Designing a minibinder for a phenol degradation meta-pathway protein

The target is a phenol degradation meta-pathway protein from Pseudomonadota. Its site is a largely nonpolar surface of strands, bordered by loops that carry several charged residues.

Target sequence: MIISQSMDRVWRPIAAAATILAGLAASPALATENGGPTTPFGVFEFGAGILPPPTPYGTVGLRTNFYSASSVKDGAGNTRTSDFGMHVLSIAGAYVKMTDLELLGANVGFGGVLPFLDMGGHLTVPTPGGPLTLKSQTFKLGDIQVYPLMLQWKAKSLFVNAYAQVQAPTGSYDVKRLFNPGSNHWSFAPVVAATYITDSGFEVSSNFELDINTTNHKTDYRSGMEFKHEFAAGQHFGPVVAGLGGYWYQQVSDDHGPGSGDGRRARVFGLGPAVNYFEPGMPLIALHAYKEFGARNRAQGYATALRIGYSF

The starting binder has 66 residues and three helices: SSWYKAYYKEDYDEETVIKILAIFLGFFLELIEAFESSDDDGDISPEEFAKILADLLDKLIDLAEE

Backbone model:
Amino acid sequence: MIISQSMDRVWRPIAAAATILAGLAASPALATENGGPTTPFGVFEFGAGILPPPTPYGTVGLRTNFYSASSVKDGAGNTRTSDFGMHVLSIAGAYVKMTDLELLGANVGFGGVLPFLDMGGHLTVPTPGGPLTLKSQTFKLGDIQVYPLMLQWKAKSLFVNAYAQVQAPTGSYDVKRLFNPGSNHWSFAPVVAATYITDSGFEVSSNFELDINTTNHKTDYRSGMEFKHEFAAGQHFGPVVAGLGGYWYQQVSDDHGPGSGDGRRARVFGLGPAVNYFEPGMPLIALHAYKEFGARNRAQGYATALRIGYSF
Amino acid sequence: SSWYKAYYKEDYDEETVIKILAIFLGFFLELIEAFESSDDDGDISPEEFAKILADLLDKLIDLAEE
């Protein structure tokens, strides 16, 4: 969420807005349940097809993501002209252990992510008594992700990995709270990613994720499936690869539950610079900054990311 | 910047690794179609999911044996 607007910020979280809106005629209506993705994205760039090496103790990582938005788009892509702003700062610890064990011709591993989310925002809604500005700020644990099975294949210039992602409803959640770092439901996602690097050092990387969500039993809402494609293309210069990265987020099935009956689905694209630094024996450092466009039924803003990884 | 080539010692043909990617993307399409065609409010049974997963595993096993 971008807080670059000079508007007075009295806030409530976009994550809670869909639940409240289910009983109200607030416009535009959002998708998924809370008007945002059920699992994180905007976390990859170069090297997506290459899981960490099978070192003795594994790989630790730090993921920092900042999202800011000052507009919300309806189902036709038109900007709602309400007073709106939001931000999310995610700080997450990650661990991956790849091994020399083989399954299906692949190296086998496992991992997990523990996120903390600083969320804030505001929204002005019309009421019979006049405009009402809702605002909130929350800094709490998010939903833990576990990767019980990770598989890595390799050819000369092409690397592919695949893994199962399970997001558990372990994050902070209160149905009355405007911003909830936790979703109060499970998400299961198969993930597949690829990296192709030419002999001259040109790289194309992609990560594909399909999220399958369970019901939030506090609201009786089940968000539809979400497709995520994160990509980068660029040129290697020694230990640095730099170029263009982006993403495509697309809800691919309808929501079910209170307030979900019109078949609205979320979409957004992002694009911007990406850079990755790696030397053997040094931490991996990855950065990107993307501007969003083409949003439907959700916020539109910008996203930045920093990832640091170290294998030992 | 060839550090990544030193980390894994098993090499497949490029074609084999492309097939692995295609198999997983096909699995995504099968899941999307199954959920979209479901009579149970866009949800699928554990049996339907298991069949789709078994097809994925069969394809990966066949490829790994070659």
């Amino acid at each position: 969420m971008i807080i670059s607007q000079s508007m007075d910020r009295v806030w409530r979280p976009i994550a809670a807005a869909a639940t409240i809106l289910a009983g109200l005629a607030a416009s535009p209506a959002l998708a998924t349940e809370n008007g945002g993705p059920t699992t994180p994205f905007g976390v990859f760039e170069f090297g997506a097809g290459i899981l960490p090496p099978p070192t003795p103790y594994g790989t630790v990582g730090l993921r920092t993501n900042f999202y800011s938005a000052s507009s919300v788009k309806d189902g036709a892509g038109n900007t709602r002209t309400s007073d709106f702003g939001m931000h999310v700062l995610s700080i997450a610890g990650a661990y991956v252990k790849m091994t020399d064990l083989e399954l299906l011709g692949a190296n086998v591993g496992f991992g997990g992510v523990l996120p903390f989310l600083d969320m804030g925002g505001h929204l002005t809604v019309p009421t019979p008594g006049g405009p009402l500005t809702l605002k909130s700020q929350t800094f709490k644990l998010g939903d833990i992700q576990v990767y019980p099975l990770m598989l890595q294949w390799k050819a000369k210039s092409l690397f592919v990995n695949a893994y199962a992602q399970v997001q558990a409803p372990t994050g902070s959640y209160d149905v009355k709270r405007l911003f909830n770092p936790g979703s109060n439901h499970w998400s299961f996602a198969p993930v597949v990613a690829a990296t192709y690097i030419t002999d001259s050092g040109f790289e194309v990387s992609s990560n594909f994720e399909l999220d399958i969500n369970t019901t939030n039993h506090k609201t009786d809402y089940r968000s539809g499936m979400e497709f995520k494609h994160e990509f980068a293309a660029g040129q290697h210069f020694g230990p640095v690869v730099a170029g263009l990265g982006g993403y495509w987020y697309q809800q691919v099935s309808d929501d079910h539950g209170p307030g979900s009956g019109d078949g609205r689905r979320a979409r957004v694209f992002g694009l911007g610079p990406a850079v990755n630094y790696f030397e053997p024996g040094m931490p991996l450092i990855a950065l990107h900054a993307y501007k969003e466009f083409g949003a439907r039924n959700r916020a539109q803003g910008y996203a930045t990311a920093l990832r640091i990884g170290y294998s030992f | 910047s060839s550090w990544y080539k030193a980390y894994y010692k098993e090499d497949y043909d490029e074609e084999t690794v492309i097939k692995i990617l295609a198999i997983f993307l096909g699995f995504f399409l099968e899941l999307i179609e199954a959920f979209e065609s479901s009579d149970d409010d866009g949800d699928i049974s554990p049996e339907e999911f298991a069949k789709i997963l078994a097809d994925l595993l069969d394809k990966l096993i066949d490829l790994a044996e070659e």

All structures and binding outcomes here are computed predictions, not measurements.

1. Problem: How does Ser1Met/Phe28Gly/Gly42Phe affect the starting binder? Solution: Computed binding goes down sharply. In the starting design, Phe28 of helix 2 lies against a target patch including Pro190, Phe208 and Leu210, the Gly42 backbone hydrogen-bonds to target Arg222, and Ser1 hardly reaches the target. The candidate cannot be placed reliably. Glycine at 28 probably leaves the patch uncovered, though the other changes may contribute.

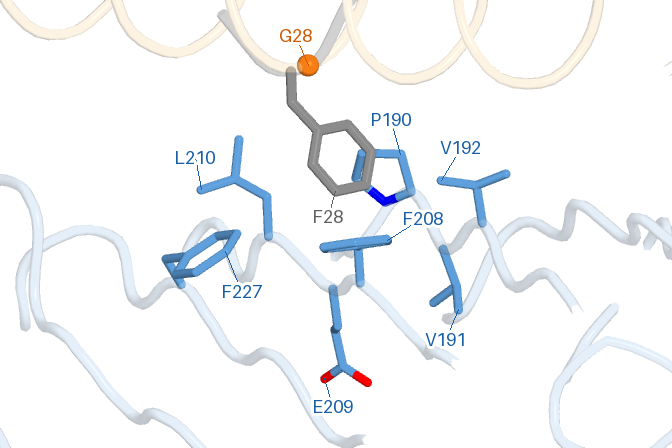
Phe28Gly near target Pro190, Phe208 and Leu210, with the old side chain gray, the new one orange and target residues blue. Throughout, dashed lines are the polar contacts of just the one model drawn; the text counts only contacts that most of the models share.

2. Problem: What follows from Tyr4Gln/Tyr12Trp/Phe28Val, again on the starting design? Solution: This candidate is predicted to bind far worse, and its position is uncertain. Binder Tyr4 normally rests on target Ile50, Phe159 and Ile197, while binder Tyr12 hydrogen-bonds to the backbone of target Gly105 and Lys154. Glutamine is more polar, tryptophan lacks the hydroxyl, and valine may be too short for the Phe28 patch. Any of these could matter.

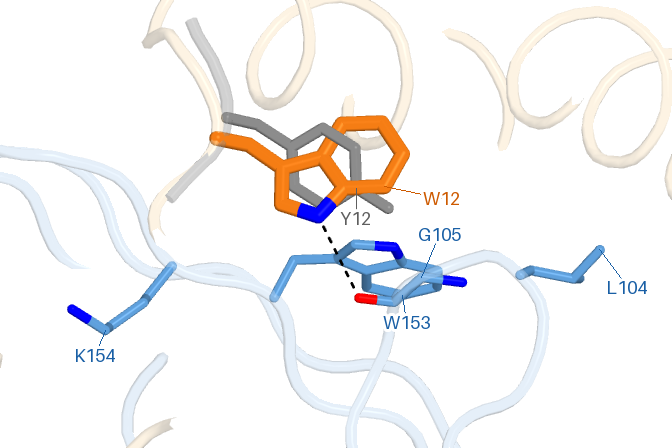
Tyr12Trp beside target Gly105, Trp153 and Lys154.

3. Problem: What does Ile32Ser/Glu36Thr do in helix 2? Solution: Computed binding goes down, with no dependable pose. Binder Ile32 contacts target Leu210, Met225 and Val252, and Glu36 forms a salt bridge with target Arg265. The small polar replacements presumably give up both nonpolar cover and charge pairing.

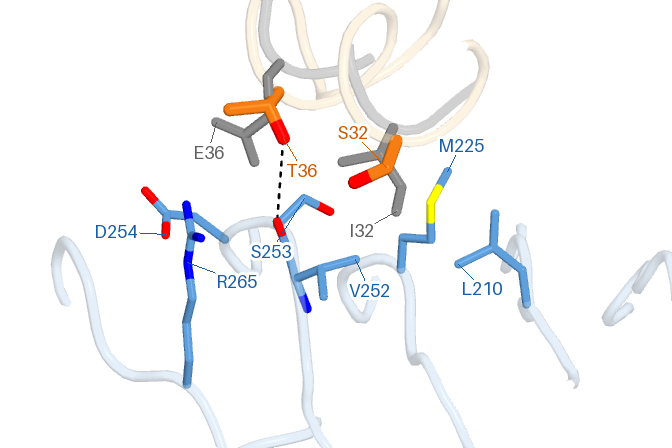
Ile32Ser/Glu36Thr with target Leu210, Met225, Val252 and Arg265.

4. Problem: How does Ile20Gln/Asp41Trp compare with the start? Solution: It is predicted to bind much worse. Ile20 in helix 2 leans on target Trp153, and the backbone of binder loop residue Asp41 hydrogen-bonds to target Arg222 and His256. An amide may suit the tryptophan ring poorly, or added bulk may disturb the loop, but no reliable structure separates these ideas.

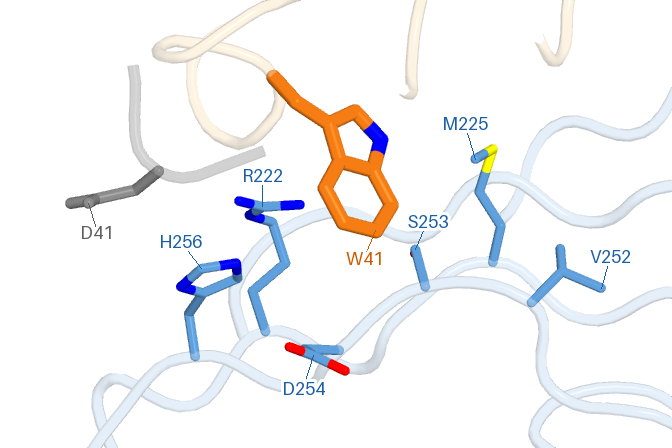
Asp41Trp, laid onto the earlier design's pose, near target Arg222, Asp254 and His256.

5. Problem: What happens with Tyr7Met/Asp41Asn? Solution: Computed binding is about unchanged, so the start remains the best design so far. In helix 1, Met7 keeps the contact with target Pro53 but loses Phe278. Binder Asn41 retains the backbone hydrogen bonds and adds a bond to target His256. Either the ring at 7 and the charge at 41 matter little, or gains and losses cancel.

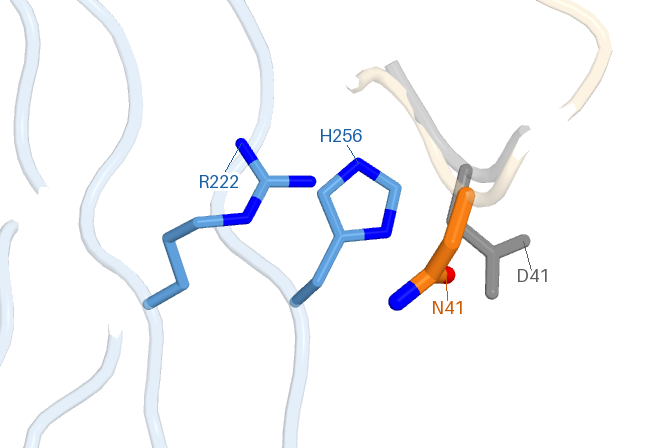
Asp41Asn beside target Arg222 and His256.

6. Problem: How does Leu25Phe/Glu36Asp in helix 2 fare? Solution: The candidate is predicted to bind worse. Binder Phe25 meets target Phe208 just as leucine does. Asp36 only grazes target Arg265, losing the salt bridge, and binder Asp41 stops packing against target His256. Aspartate's shorter reach is a plausible cause, although the change at 25 is not excluded.

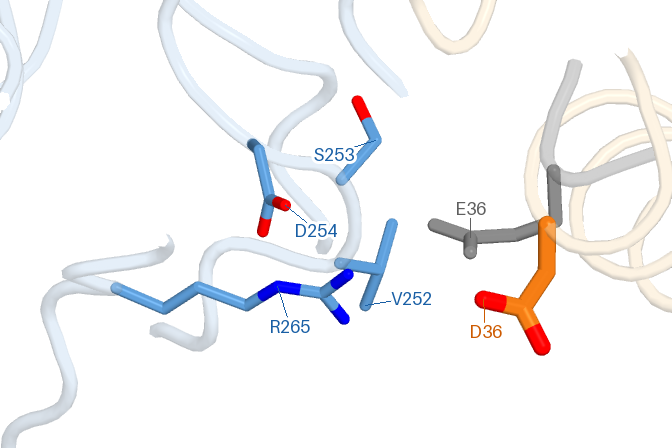
Glu36Asp near target Val252, Asp254 and Arg265.

7. Problem: What is the effect of Tyr8Trp/Asp11Glu, in the loop after helix 1? Solution: Computed binding goes up, and this becomes the best design so far. Binder Trp8 loses tyrosine's hydrogen bond to the target Pro52 backbone but keeps the one to Leu51, and adds packing against Pro52, Met98 and Phe159. The larger ring may fill this proline-lined spot better. Binder Glu11 preserves the salt bridge to target Lys154 and adds packing and a backbone hydrogen bond there, although it nears the like-charged target Glu102. Both changes carry forward.

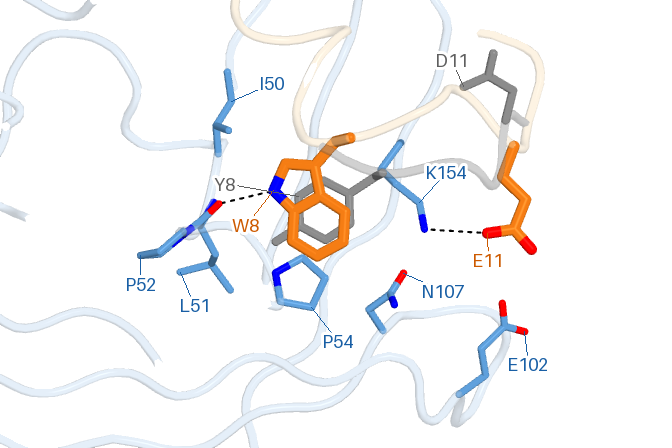
Tyr8Trp/Asp11Glu among target Leu51, Pro52, Glu102 and Lys154.

8. Problem: On this new background, what does Leu21Trp/Phe27Lys do? Solution: Computed binding goes down steeply, and no clear pose emerges. In helix 2, Leu21 sits against target Val192 and Ala194, and Phe27 against Pro190. Tryptophan may be too bulky here, and lysine would bring a charge to a nonpolar surface.

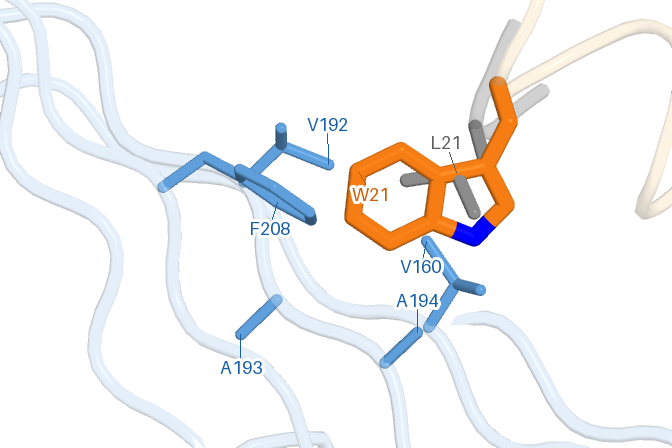
Leu21Trp, laid onto the earlier design's pose, near target Val160, Val192, Ala194 and Phe208.

9. Problem: What about Phe27His/Asp43Glu? Solution: It is predicted to bind far worse, without a settled placement. Binder loop residue Asp43 lies against target Arg222, and glutamate keeps its charge. Suspicion therefore falls more on histidine, which, like lysine, is a more polar partner for target Pro190 than Phe27 is. Neither change is tested alone.

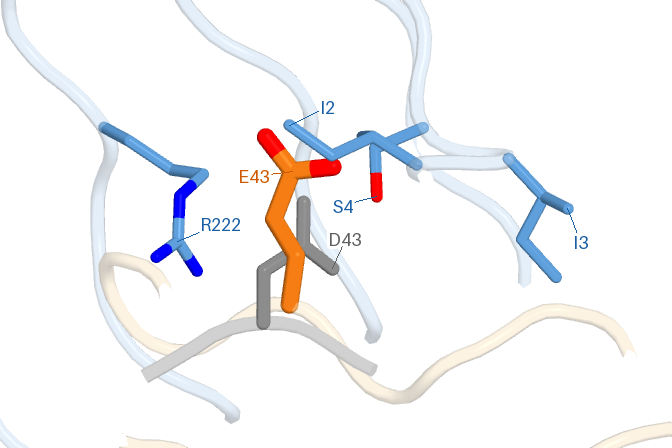
Asp43Glu, laid onto the earlier design's pose, with target Ile2, Ile3, Ser4 and Arg222.

10. Problem: How does the binder respond to Lys9Gln/Phe24His/Ala64Gly? Solution: Computed binding goes down a long way, and the pose is unresolved. Binder Lys9 and Ala64 only brush the target, whereas Phe24 of helix 2 nestles among target Trp153, Ala162 and Val192. A polar ring there is a likely liability, though glycine could also loosen helix 3.

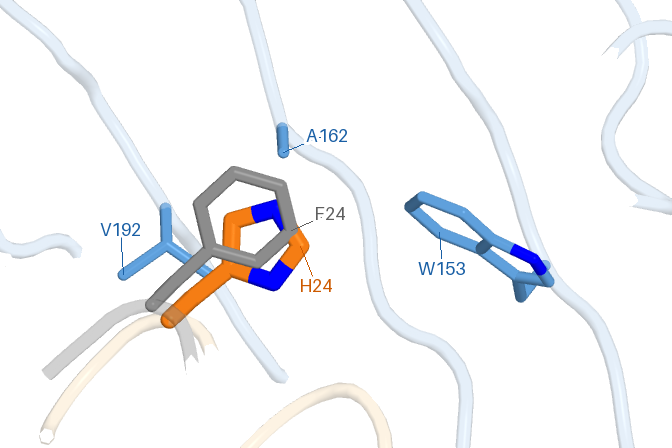
Phe24His among target Trp153, Ala162 and Val192.

11. Problem: What comes of Asp13Pro/Asp41Gln/Leu60Asp? Solution: The candidate is predicted to bind much worse and has no trustworthy pose. Leu60 in helix 3 touches target Leu104, an unpromising neighbor for a carboxylate. Binder Asp13 scarcely meets target Ala155, but proline could reshape its loop, and Gln41 might alter the contacts with target Arg222 and His256. The cause remains open.

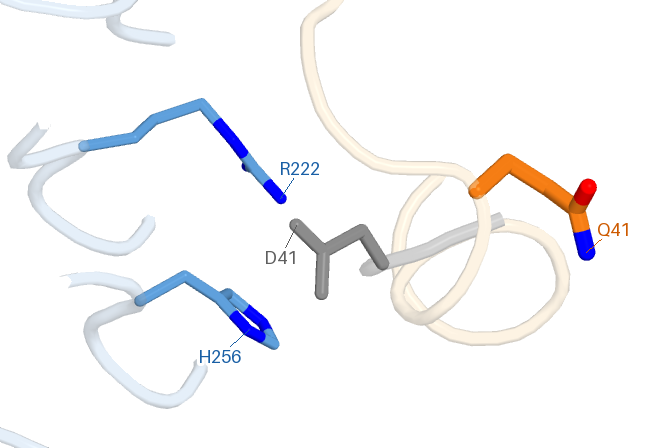
Asp41Gln beside target Arg222 and His256.

12. Problem: What does Glu11Asp/Pro46Ala do? Solution: Computed binding holds about level, and neither change is kept. Position 46 in helix 3 makes no lasting target contact with either residue. Binder Asp11 makes the same contacts as Glu11, including the salt bridge to target Lys154. Since this reversal appears to cost little, Trp8 probably accounts for the gain in candidate 7.

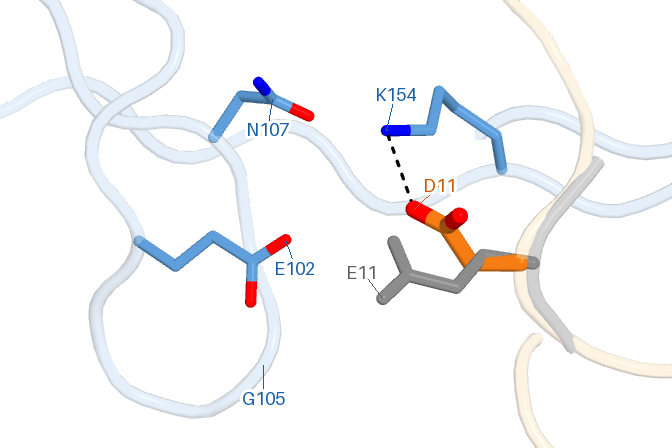
Glu11Asp near target Glu102, Asn107 and Lys154.

13. Problem: How does Ile20Asn/Asp41His fare? Solution: Computed binding goes down heavily, leaving the binder's placement unclear. As in candidate 4, an amide replaces the isoleucine against target Trp153 while a ring enters the loop beside target His256. Position 41 tolerates asparagine, which points tentatively to the loss of Ile20, but bulk at 41 could also explain both results.

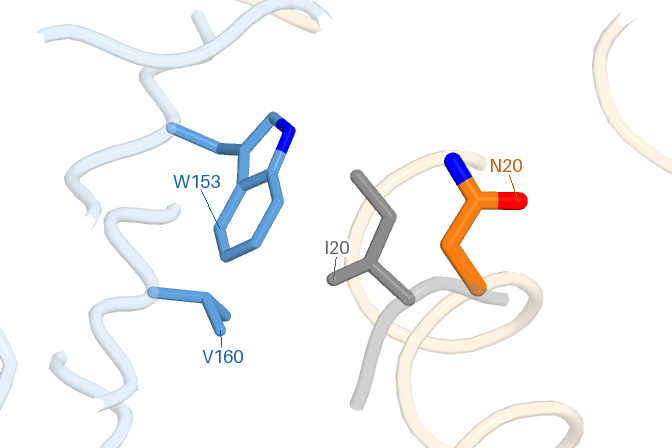
Ile20Asn, laid onto the earlier design's pose, near target Trp153 and Val160.

14. Problem: What follows from Ile18Leu/Phe28Met in helix 2? Solution: This candidate is predicted to bind better and becomes the best design so far. Binder Leu18 touches target Leu158 more lightly than isoleucine does. Met28 loses target Phe227 but covers the rest of phenylalanine's patch, and binder Leu25 gains contact with target Val192. Unlike glycine or valine, methionine is long and flexible, and may let the helix settle while keeping the patch covered. The contacts alone do not clearly explain the gain.

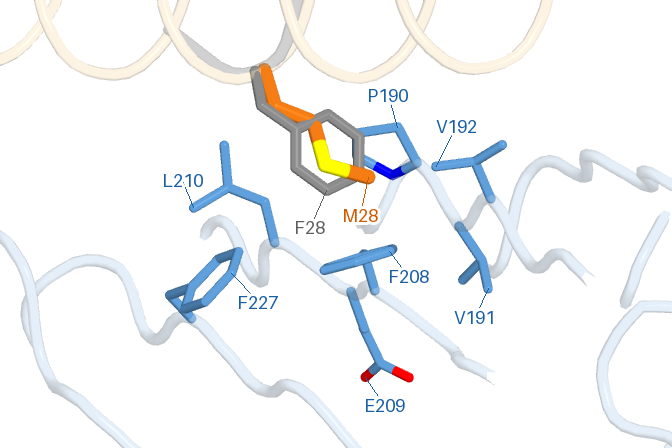
Phe28Met against target Pro190, Val191, Phe208 and Leu210.

15. Problem: What does adding Glu10Asn/Leu21Phe/Asp43Lys do? Solution: Computed binding goes up, and all three changes carry forward. Binder Phe21 keeps leucine's contacts with target Val160, Val192 and Ala194 and extends to Ala193 and Phe208, plausibly covering the strands better. Binder Asn10 leaves target Ala155 and Lys156 to hydrogen-bond with Glu102, which binder Glu11 no longer crowds. Lys43 rests against target Arg222 despite their like charges, while binder Asp41 gains a salt bridge to that arginine. Meanwhile, binder Tyr7 loses target Phe278, and Trp8 loses its hydrogen bond to target Leu51. No single change can take the credit.

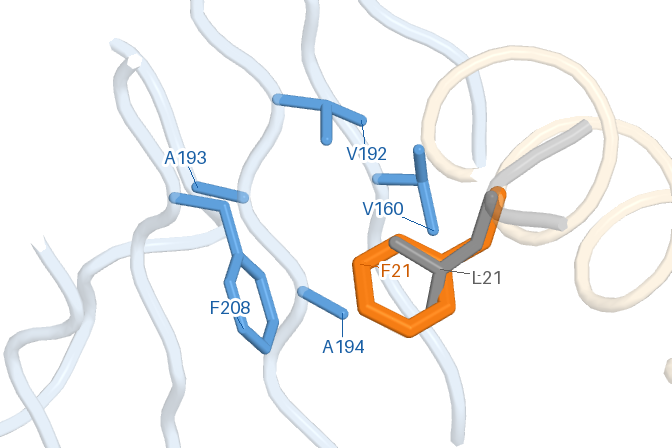
Leu21Phe against target Val160, Val192, Ala193, Ala194 and Phe208.

16. Problem: How does Asn10Arg/Asp41Gly, in the binder's loops, compare? Solution: Computed binding stays about the same, and the changes are not kept. Arg10 loses the hydrogen bond to target Glu102. Gly41 retains only a backbone hydrogen bond to target His256, and binder Trp8 slips off target Pro52. The lost polar contacts seem to contribute little, which hints that they are not the source of the previous gain.

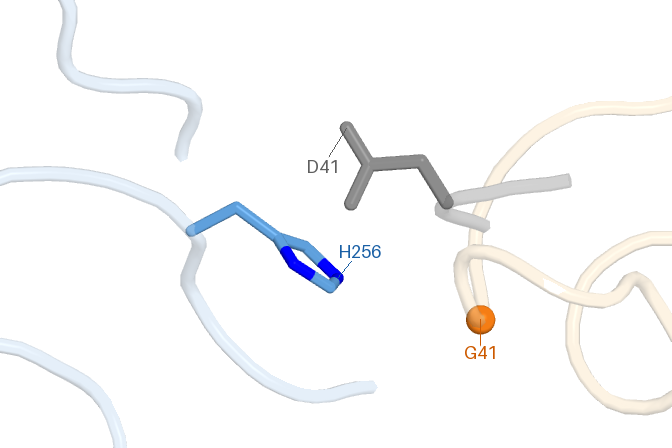
Asp41Gly beside target His256, with the old binder laid onto the new pose.

The best design overall is candidate 15, which is predicted to bind far better than the start. It carries Tyr8Trp/Glu10Asn/Asp11Glu/Ile18Leu/Leu21Phe/Phe28Met/Asp43Lys.

Final sequence: SSWYKAYWKNEYDEETVLKIFAIFLGFMLELIEAFESSDDDGKISPEEFAKILADLLDKLIDLAEE

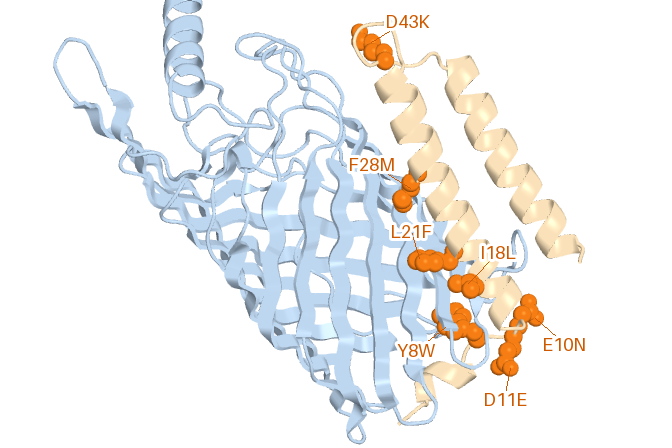
The final complex, with the target pale blue, the binder pale orange and side chains that differ from the start as orange spheres.

The predictions favor a continuous nonpolar face on helix 2, laid across the target's strands. It has isoleucine at binder position 20 against target Trp153, phenylalanine at 21, 24 and 27 over the surface around target Pro190 and Val192, a long nonpolar side chain such as methionine at 28, and isoleucine at 32. In the preceding loop they favor tryptophan at 8 beside the target's prolines, with either acidic residue at 11 pairing with target Lys154 and Tyr12 retained. Positions 10 and 41 look more forgiving, with 41 accepting aspartate, asparagine or glycine.

The changes to avoid, all inferred from candidates with several changes at once, are polar or charged residues at 20, 24, 27, 32 and 60, small residues at 28, tryptophan at 21, and possibly larger residues at 41. Shortening Glu36 also accompanies lower computed binding, although its salt bridge is absent from the final interface.